Designing a minibinder against a META domain-containing protein

How does a helical binder grip a surface made mostly of loops? This site on a META domain-containing protein from a Saprospiraceae bacterium mixes greasy side chains, charges and exposed backbone. Burying the greasy parts is favorable, but each polar group that loses its water needs a new partner.

Target sequence: MKNILFLAGILMLISCNTSKKAKNSNDMFLTGTKWTVIKIRESMATSTEAVRYIELSLPNKKGEGTISGNVGCNNFRGNYKSQKGTSNIQFTQLSSTKMTCQNIDQETTIMSFLEKVNSYEISGSILKLYAGGELLLTLEGVNITQ

Starting binder, 81 residues: NDLELILQNPDNAYLLEQYGQQYKRQRRREMARLAAEIAASGDPEAAAREAAEEMAEFRRNFMRQMRHEMRLMLRELRRQQ

The two are predicted to dock like this:
Amino acid sequence: MKNILFLAGILMLISCNTSKKAKNSNDMFLTGTKWTVIKIRESMATSTEAVRYIELSLPNKKGEGTISGNVGCNNFRGNYKSQKGTSNIQFTQLSSTKMTCQNIDQETTIMSFLEKVNSYEISGSILKLYAGGELLLTLEGVNITQ
Amino acid sequence: NDLELILQNPDNAYLLEQYGQQYKRQRRREMARLAAEIAASGDPEAAAREAAEEMAEFRRNFMRQMRHEMRLMLRELRRQQ
Repeated sequence: MKNILFLAGILMLISCNTSKKAKNSNDMFLTGTKWTVIKIRESMATSTEAVRYIELSLPNKKGEGTISGNVGCNNFRGNYKSQKGTSNIQFTQLSSTKMTCQNIDQETTIMSFLEKVNSYEISGSILKLYAGGELLLTLEGVNITQ
Repeated sequence: NDLELILQNPDNAYLLEQYGQQYKRQRRREMARLAAEIAASGDPEAAAREAAEEMAEFRRNFMRQMRHEMRLMLRELRRQQ
């Protein structure tokens, strides 16, 4: 049975190879990343064909830029202001298109939450947006390729 | 290259400072993670060799993301012309 235990150890290493990618050492950049919404508060975002995402432009010298994306079926845009060297961020002047769609309640919630956000946290490919310590949105970015 | 084109305008010099500070923060955290892995390893010399490879990969990934942002910025500047 020594060969069976040895082979089982090898098979676990092969399976662990697929999970070795959980050792993400780089945080994705806040700006220039397409952040897909995966949770609204603690609940998984509705599994639909609509892609819900946000994207932030590069900031100017004052830490200001634009936010844009889609909240279900409506596109939105607005401004952001961040503070250099901190995780503080605010979104302002948010506006969206006004199409009627099945997931309008989630769109309204996401837009309302973006208005309340005052801080963020990035860990690997995960972005979390907070209001006063309360987690409002969890988003996932994709690794940037060439 | 894209970095040289962007830096021809001195108003963009703040980007080098921002990338440098972001790199320093992430590098510090990565170094701490790797040091903890070496300390916890039953074979520290092998762990240190793997850590050097991981640090090289970390550096390459950071540079890749930075170049991607620079390409996006150049595309935006050309659109405004």

All structures and outcomes here are model predictions, and none comes from an experiment.

At the start, binder residues Y19, Q22, F62, Q65, M66 and E69 surround target F29. The binder's R29, D11 and E17 form salt bridges with target D27, K61 and K84, respectively. Mutations are always in the binder, and each variant is built on and compared with the best so far, the working design.

Y14W with F62L ranks far worse. In the working design, Y14 hydrogen-bonds to the backbone of target P59 and lies against target N60 and K61, while F62 meets target F29. The variant cannot be placed reliably. Losing the tyrosine hydroxyl or the aromatic ring at 62 could be responsible.

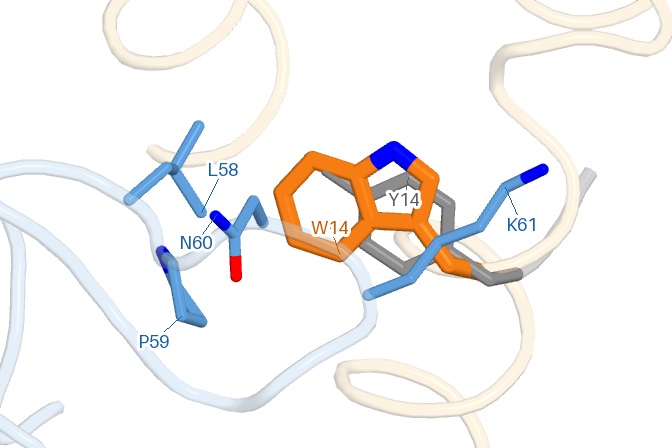
Y14W overlaid on the earlier pose, with the old side chain gray, the new one orange and target L58, P59, N60 and K61 blue. Each close-up shows one of several predicted models, with close polar atoms joined by dashes; a bond that most other predictions lack is treated as absent in the text.

Q26M, R29Q and F62Y together give a predicted loss, with no dependable pose. The first two remove side chains that engage target D27 through a backbone hydrogen bond and a salt bridge, and the third adds a hydroxyl near target F29. Any of these might hurt.

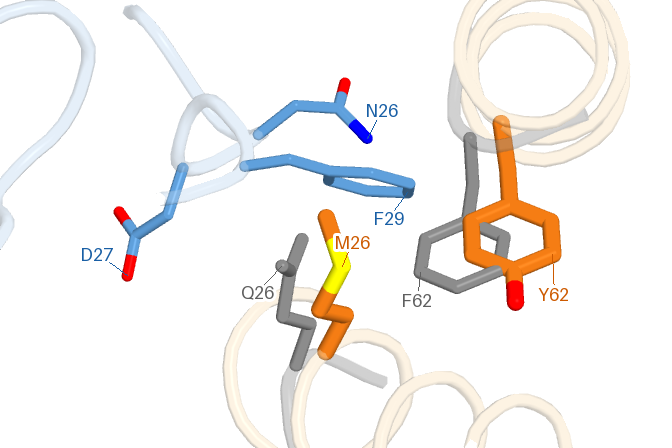
Q26M and F62Y overlaid on the earlier pose, with target N26, D27 and F29.

E37K ranks about level and is not kept. The glutamate only grazes target K23 and the lysine finds no lasting partner, so although the pose moves, this charge seems to matter little.

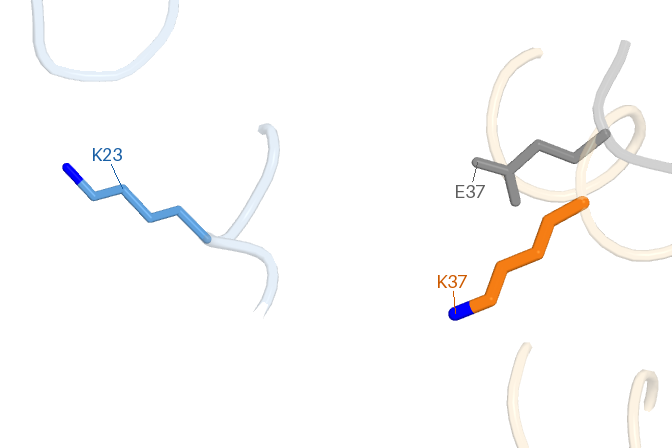
E37K with target K23.

S41A with E69M comes out ahead in the prediction and becomes the working design. Position 41, in a loop, has no stable contact either way. E69 lies against target F29, T31 and L58 and hydrogen-bonds to T31, whereas methionine rests on target F29 and G32, perhaps sparing the cost of burying a charge. The binder shifts, bringing its L15 onto target P59. Its Y14 loses the bond to that proline, and its D11 trades the salt bridge with target K61 for a backbone hydrogen bond.

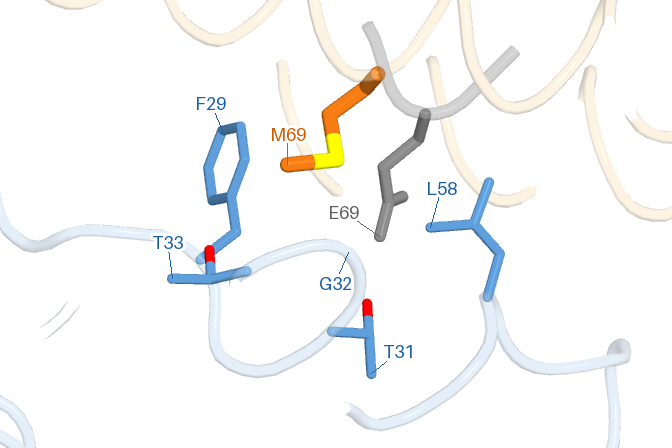
E69M with target F29, T31, G32 and L58.

Q65M leaves the ranking essentially unchanged and is set aside. Glutamine hydrogen-bonds to the backbone of target F29, while methionine nestles against target N26, F29 and I144. The added packing may simply offset the lost bond.

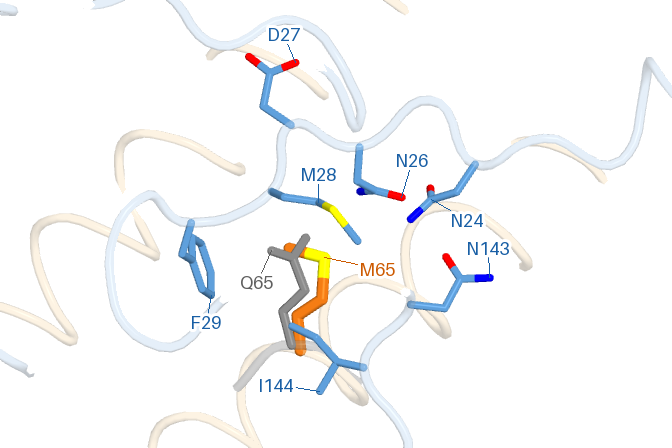
Q65M with target N26, F29 and I144.

Y14D is a predicted gain and is kept. The tyrosine by now leans on target K84, and the aspartate makes no steady contact. As the binder resettles, its Q18 reaches target K84 and its Q26 bonds to the backbone of target D27. The benefit may come from this rearrangement, or from placing negative charge near a lysine.

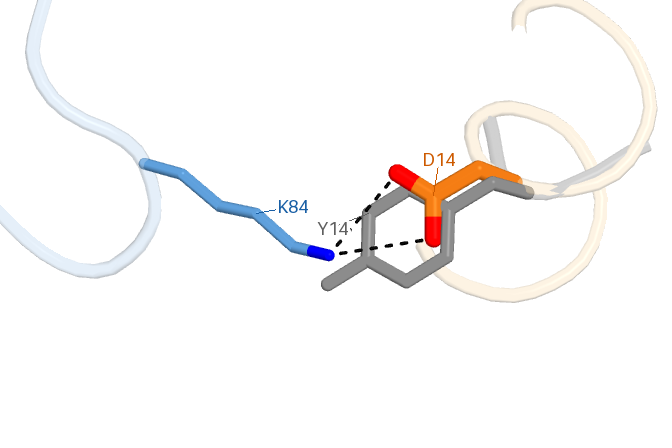
Y14D with target K84, the old binder overlaid on the new pose.

The combination R59E, Q65M and H68F ranks better, and all three carry forward. Position 59 gives up faint contact with target L13 and C16. Methionine 65 covers target N26, M28 and F29, where glutamine touches only F29. Phenylalanine 68 stays on target I144 but lacks histidine's bond to the backbone of target G32. In the adjusted pose, binder Y19 gains hydrogen bonds to target L30 and T31. Since Q65M alone was neutral earlier, it cannot simply take the credit.

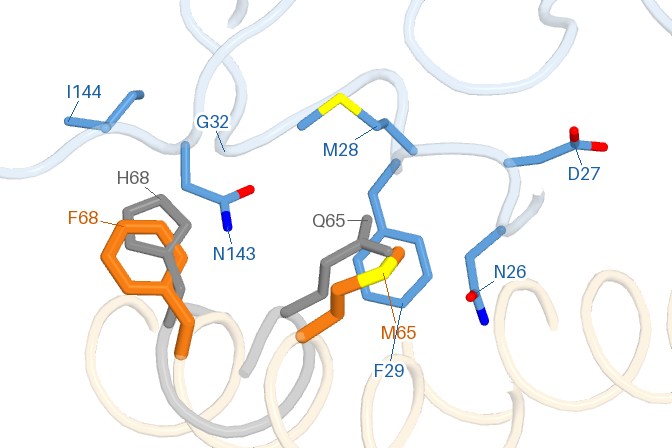
Q65M and H68F with target N26, M28, F29, G32 and I144.

E54M with F62M falls far behind in the prediction. Neither residue at 54 holds a contact, and methionine 62 still touches target F29, but the binder moves and its Q22 and Q26 lose bonds to the backbone of target D27 and S25, respectively. A flexible chain may brace this region less well than a ring.

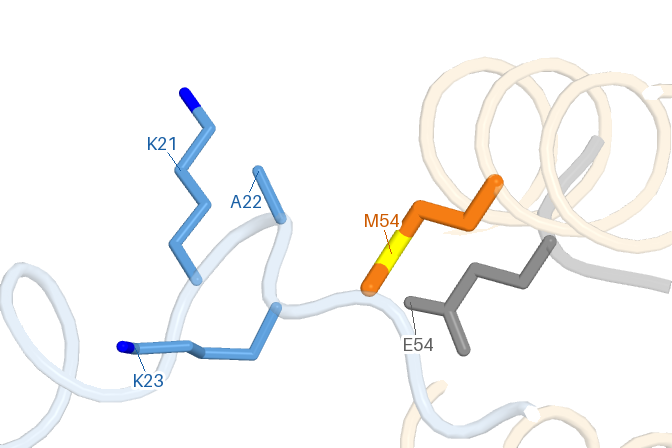
E54M with target K21, A22 and K23.

With L15R, the design is expected to be a much weaker binder. Leucine sits against target P59, a nonpolar surface that probably accommodates a long, charged arginine poorly. No trustworthy pose emerges.

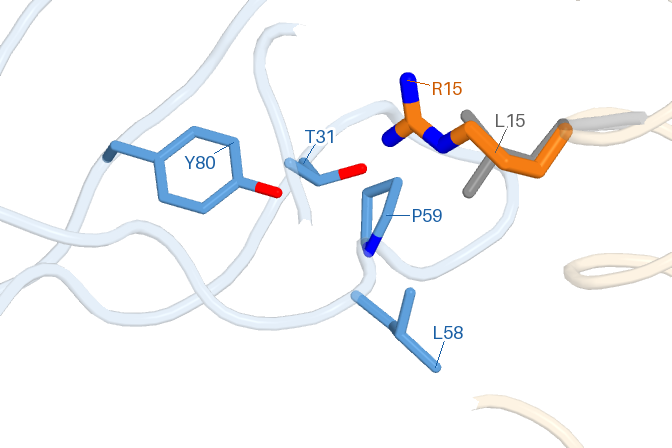
L15R overlaid on the earlier pose, with target T31, L58, P59 and Y80.

P10E, G20K and A46E bring a predicted gain and join the working design. Proline 10 has no regular partner, but glutamate forms a salt bridge with target K61, and the shifted pose brings binder F68 against target T145. Positions 20 and 46 remain without stable contacts. The bridge is a tempting explanation, though replacing proline and glycine may also steady the helix.

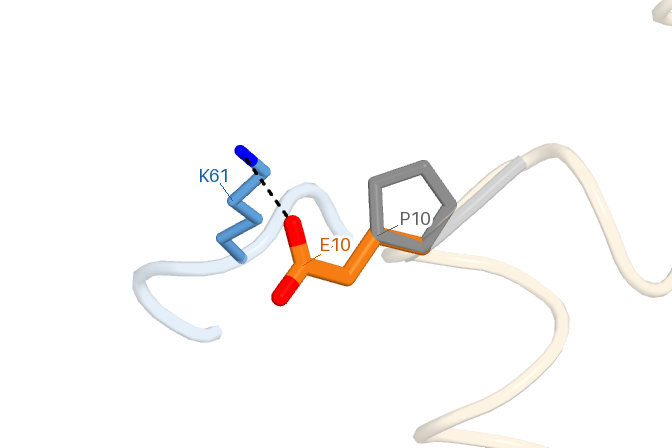
P10E with target K61, the old binder overlaid on the new pose.

Q22R produces a large predicted loss. Glutamine hydrogen-bonds to the backbone of target D27 and M28, and with arginine the binder's placement becomes uncertain. An amide both donates and accepts hydrogen bonds, so the longer, donor-only arginine is probably a poor substitute.

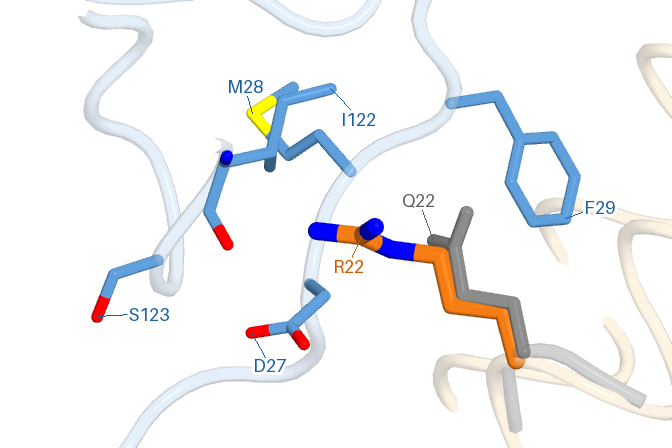
Q22R overlaid on the earlier pose, with target D27, M28 and F29.

D11N, A52N and E76K rank far worse, leaving no reliable pose. D11 fits against target N60 and K61 and bonds to the K61 backbone, E76 touches target L58, and A52 has no steady contact. Removing acids near a lysine-bearing surface may be costly, but the effects cannot be separated.

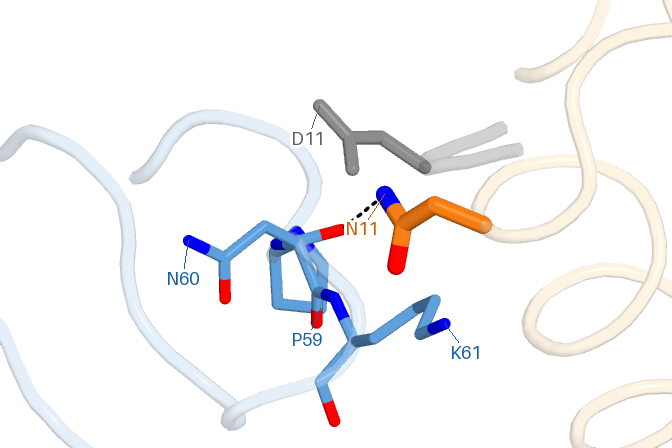
D11N with target P59, N60 and K61.

E50I comes out far behind in the prediction. Neither side chain holds on to the target, so direct contacts do not explain this. The pose does change, and binder Y19 and Q22 lose hydrogen bonds to the backbone of target L30, T31 and M28.

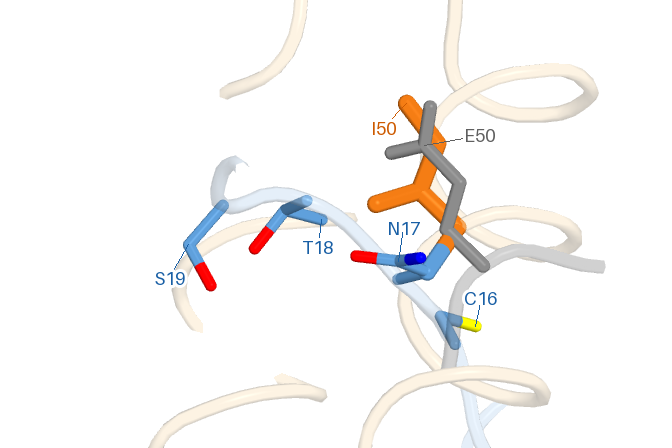
E50I with target C16, N17, T18 and S19.

Pairing D11E with D14R gives a large predicted loss and no credible placement. In the working design, D11 bonds to the backbone of target K61, and D14 now forms a salt bridge with target K84. Glutamate lengthens the first side chain, while arginine would turn the second interaction from attraction to repulsion.

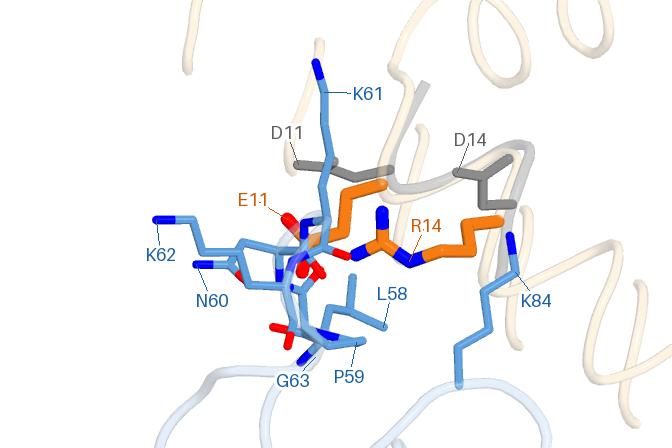
D11E and D14R overlaid on the earlier pose, with target N60, K61 and K84.

E54W with F68N is expected to be a stronger binder, and both are adopted. As the pose shifts, position 54 moves from target K23 to S25, and position 68 leaves target I144 and T145 to merely brush N143. Tryptophan's broad face may help cover the loop, though either mutation could contribute. The ring at 68 appears dispensable here.

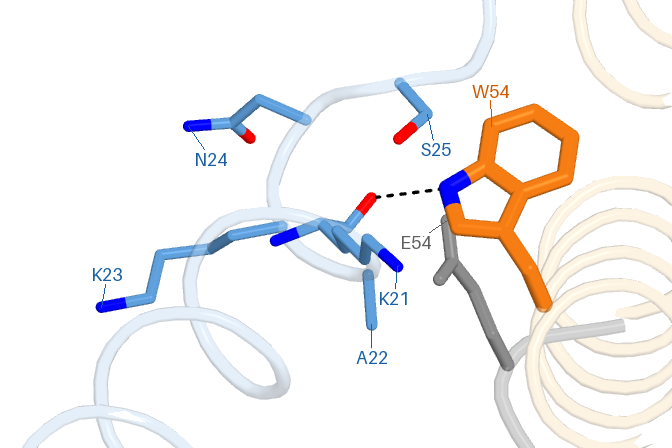
E54W with target K23, N24 and S25.

N12E with M73V ranks far worse and cannot be positioned with confidence. Both original residues only skim target L58, too little to explain so large an effect. Valine's poor fit to helices or the added charge might play a part.

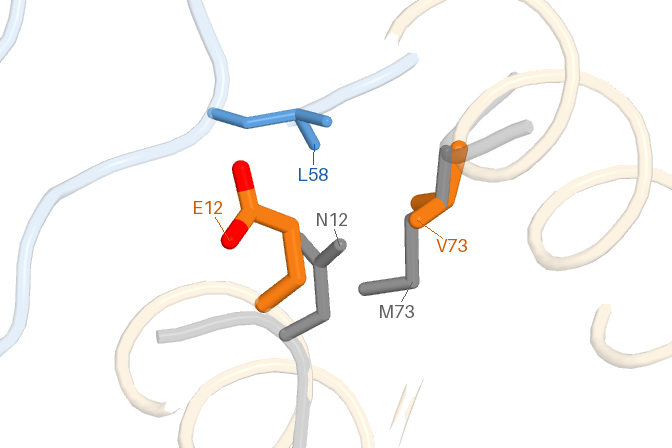
M73V and N12E overlaid on the earlier pose, with target L58.

D11E alone makes no appreciable difference to the prediction and is not retained. Glutamate preserves the packing against target N60 and K61 and the backbone hydrogen bond. This points to D14R as the likelier cause of the earlier pair's loss.

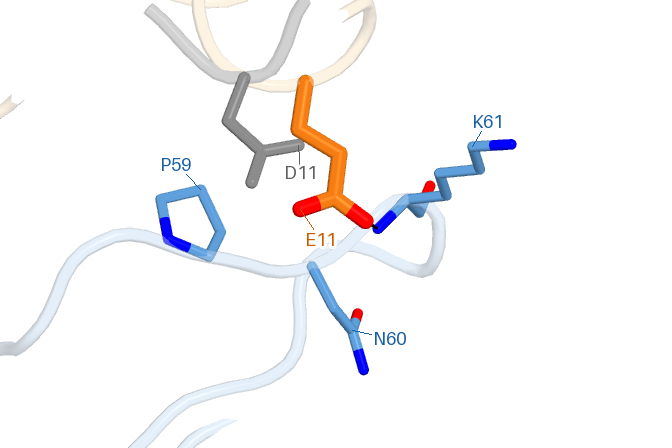
D11E with target P59, N60 and K61.

The best design carries P10E, Y14D, G20K, S41A, A46E, E54W, R59E, Q65M, H68N and E69M. It ranks far better than the start, and its interface is predicted with confidence.

Final sequence: NDLELILQNEDNADLLEQYKQQYKRQRRREMARLAAEIAAAGDPEEAAREAAEWMAEFERNFMRMMRNMMRLMLRELRRQQ

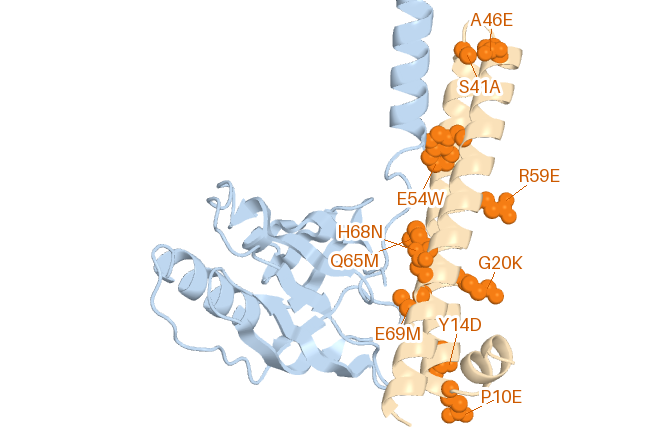
The final complex, with the target pale blue, the binder pale orange and side chains that differ from the start as orange spheres.

The predictions favor a nonpolar cradle for target F29, built from binder Y19, F62, M65, M66 and M69, with L15 against target P59. Around it they favor side chains that hydrogen-bond to the target loop from S25 to T31, namely tyrosine at binder position 19, glutamines at 22 and 26, and asparagine at 61. Aromatic residues at binder positions 54 and 58 cover target S25 and N26. At the rim, the favored charges are complementary: binder E10 faces target K61, D14 faces target K84, and R29 faces target D27. Either acid serves at binder position 11.

The predictions argue against arginine at binder positions 15 and 22, and probably at 14. Every variant replacing binder F62 also ranks lower, although each carries other mutations. Even a position without direct contact, such as binder E50, calls for care, because changing it can shift the modelled pose and break hydrogen bonds to the target's backbone.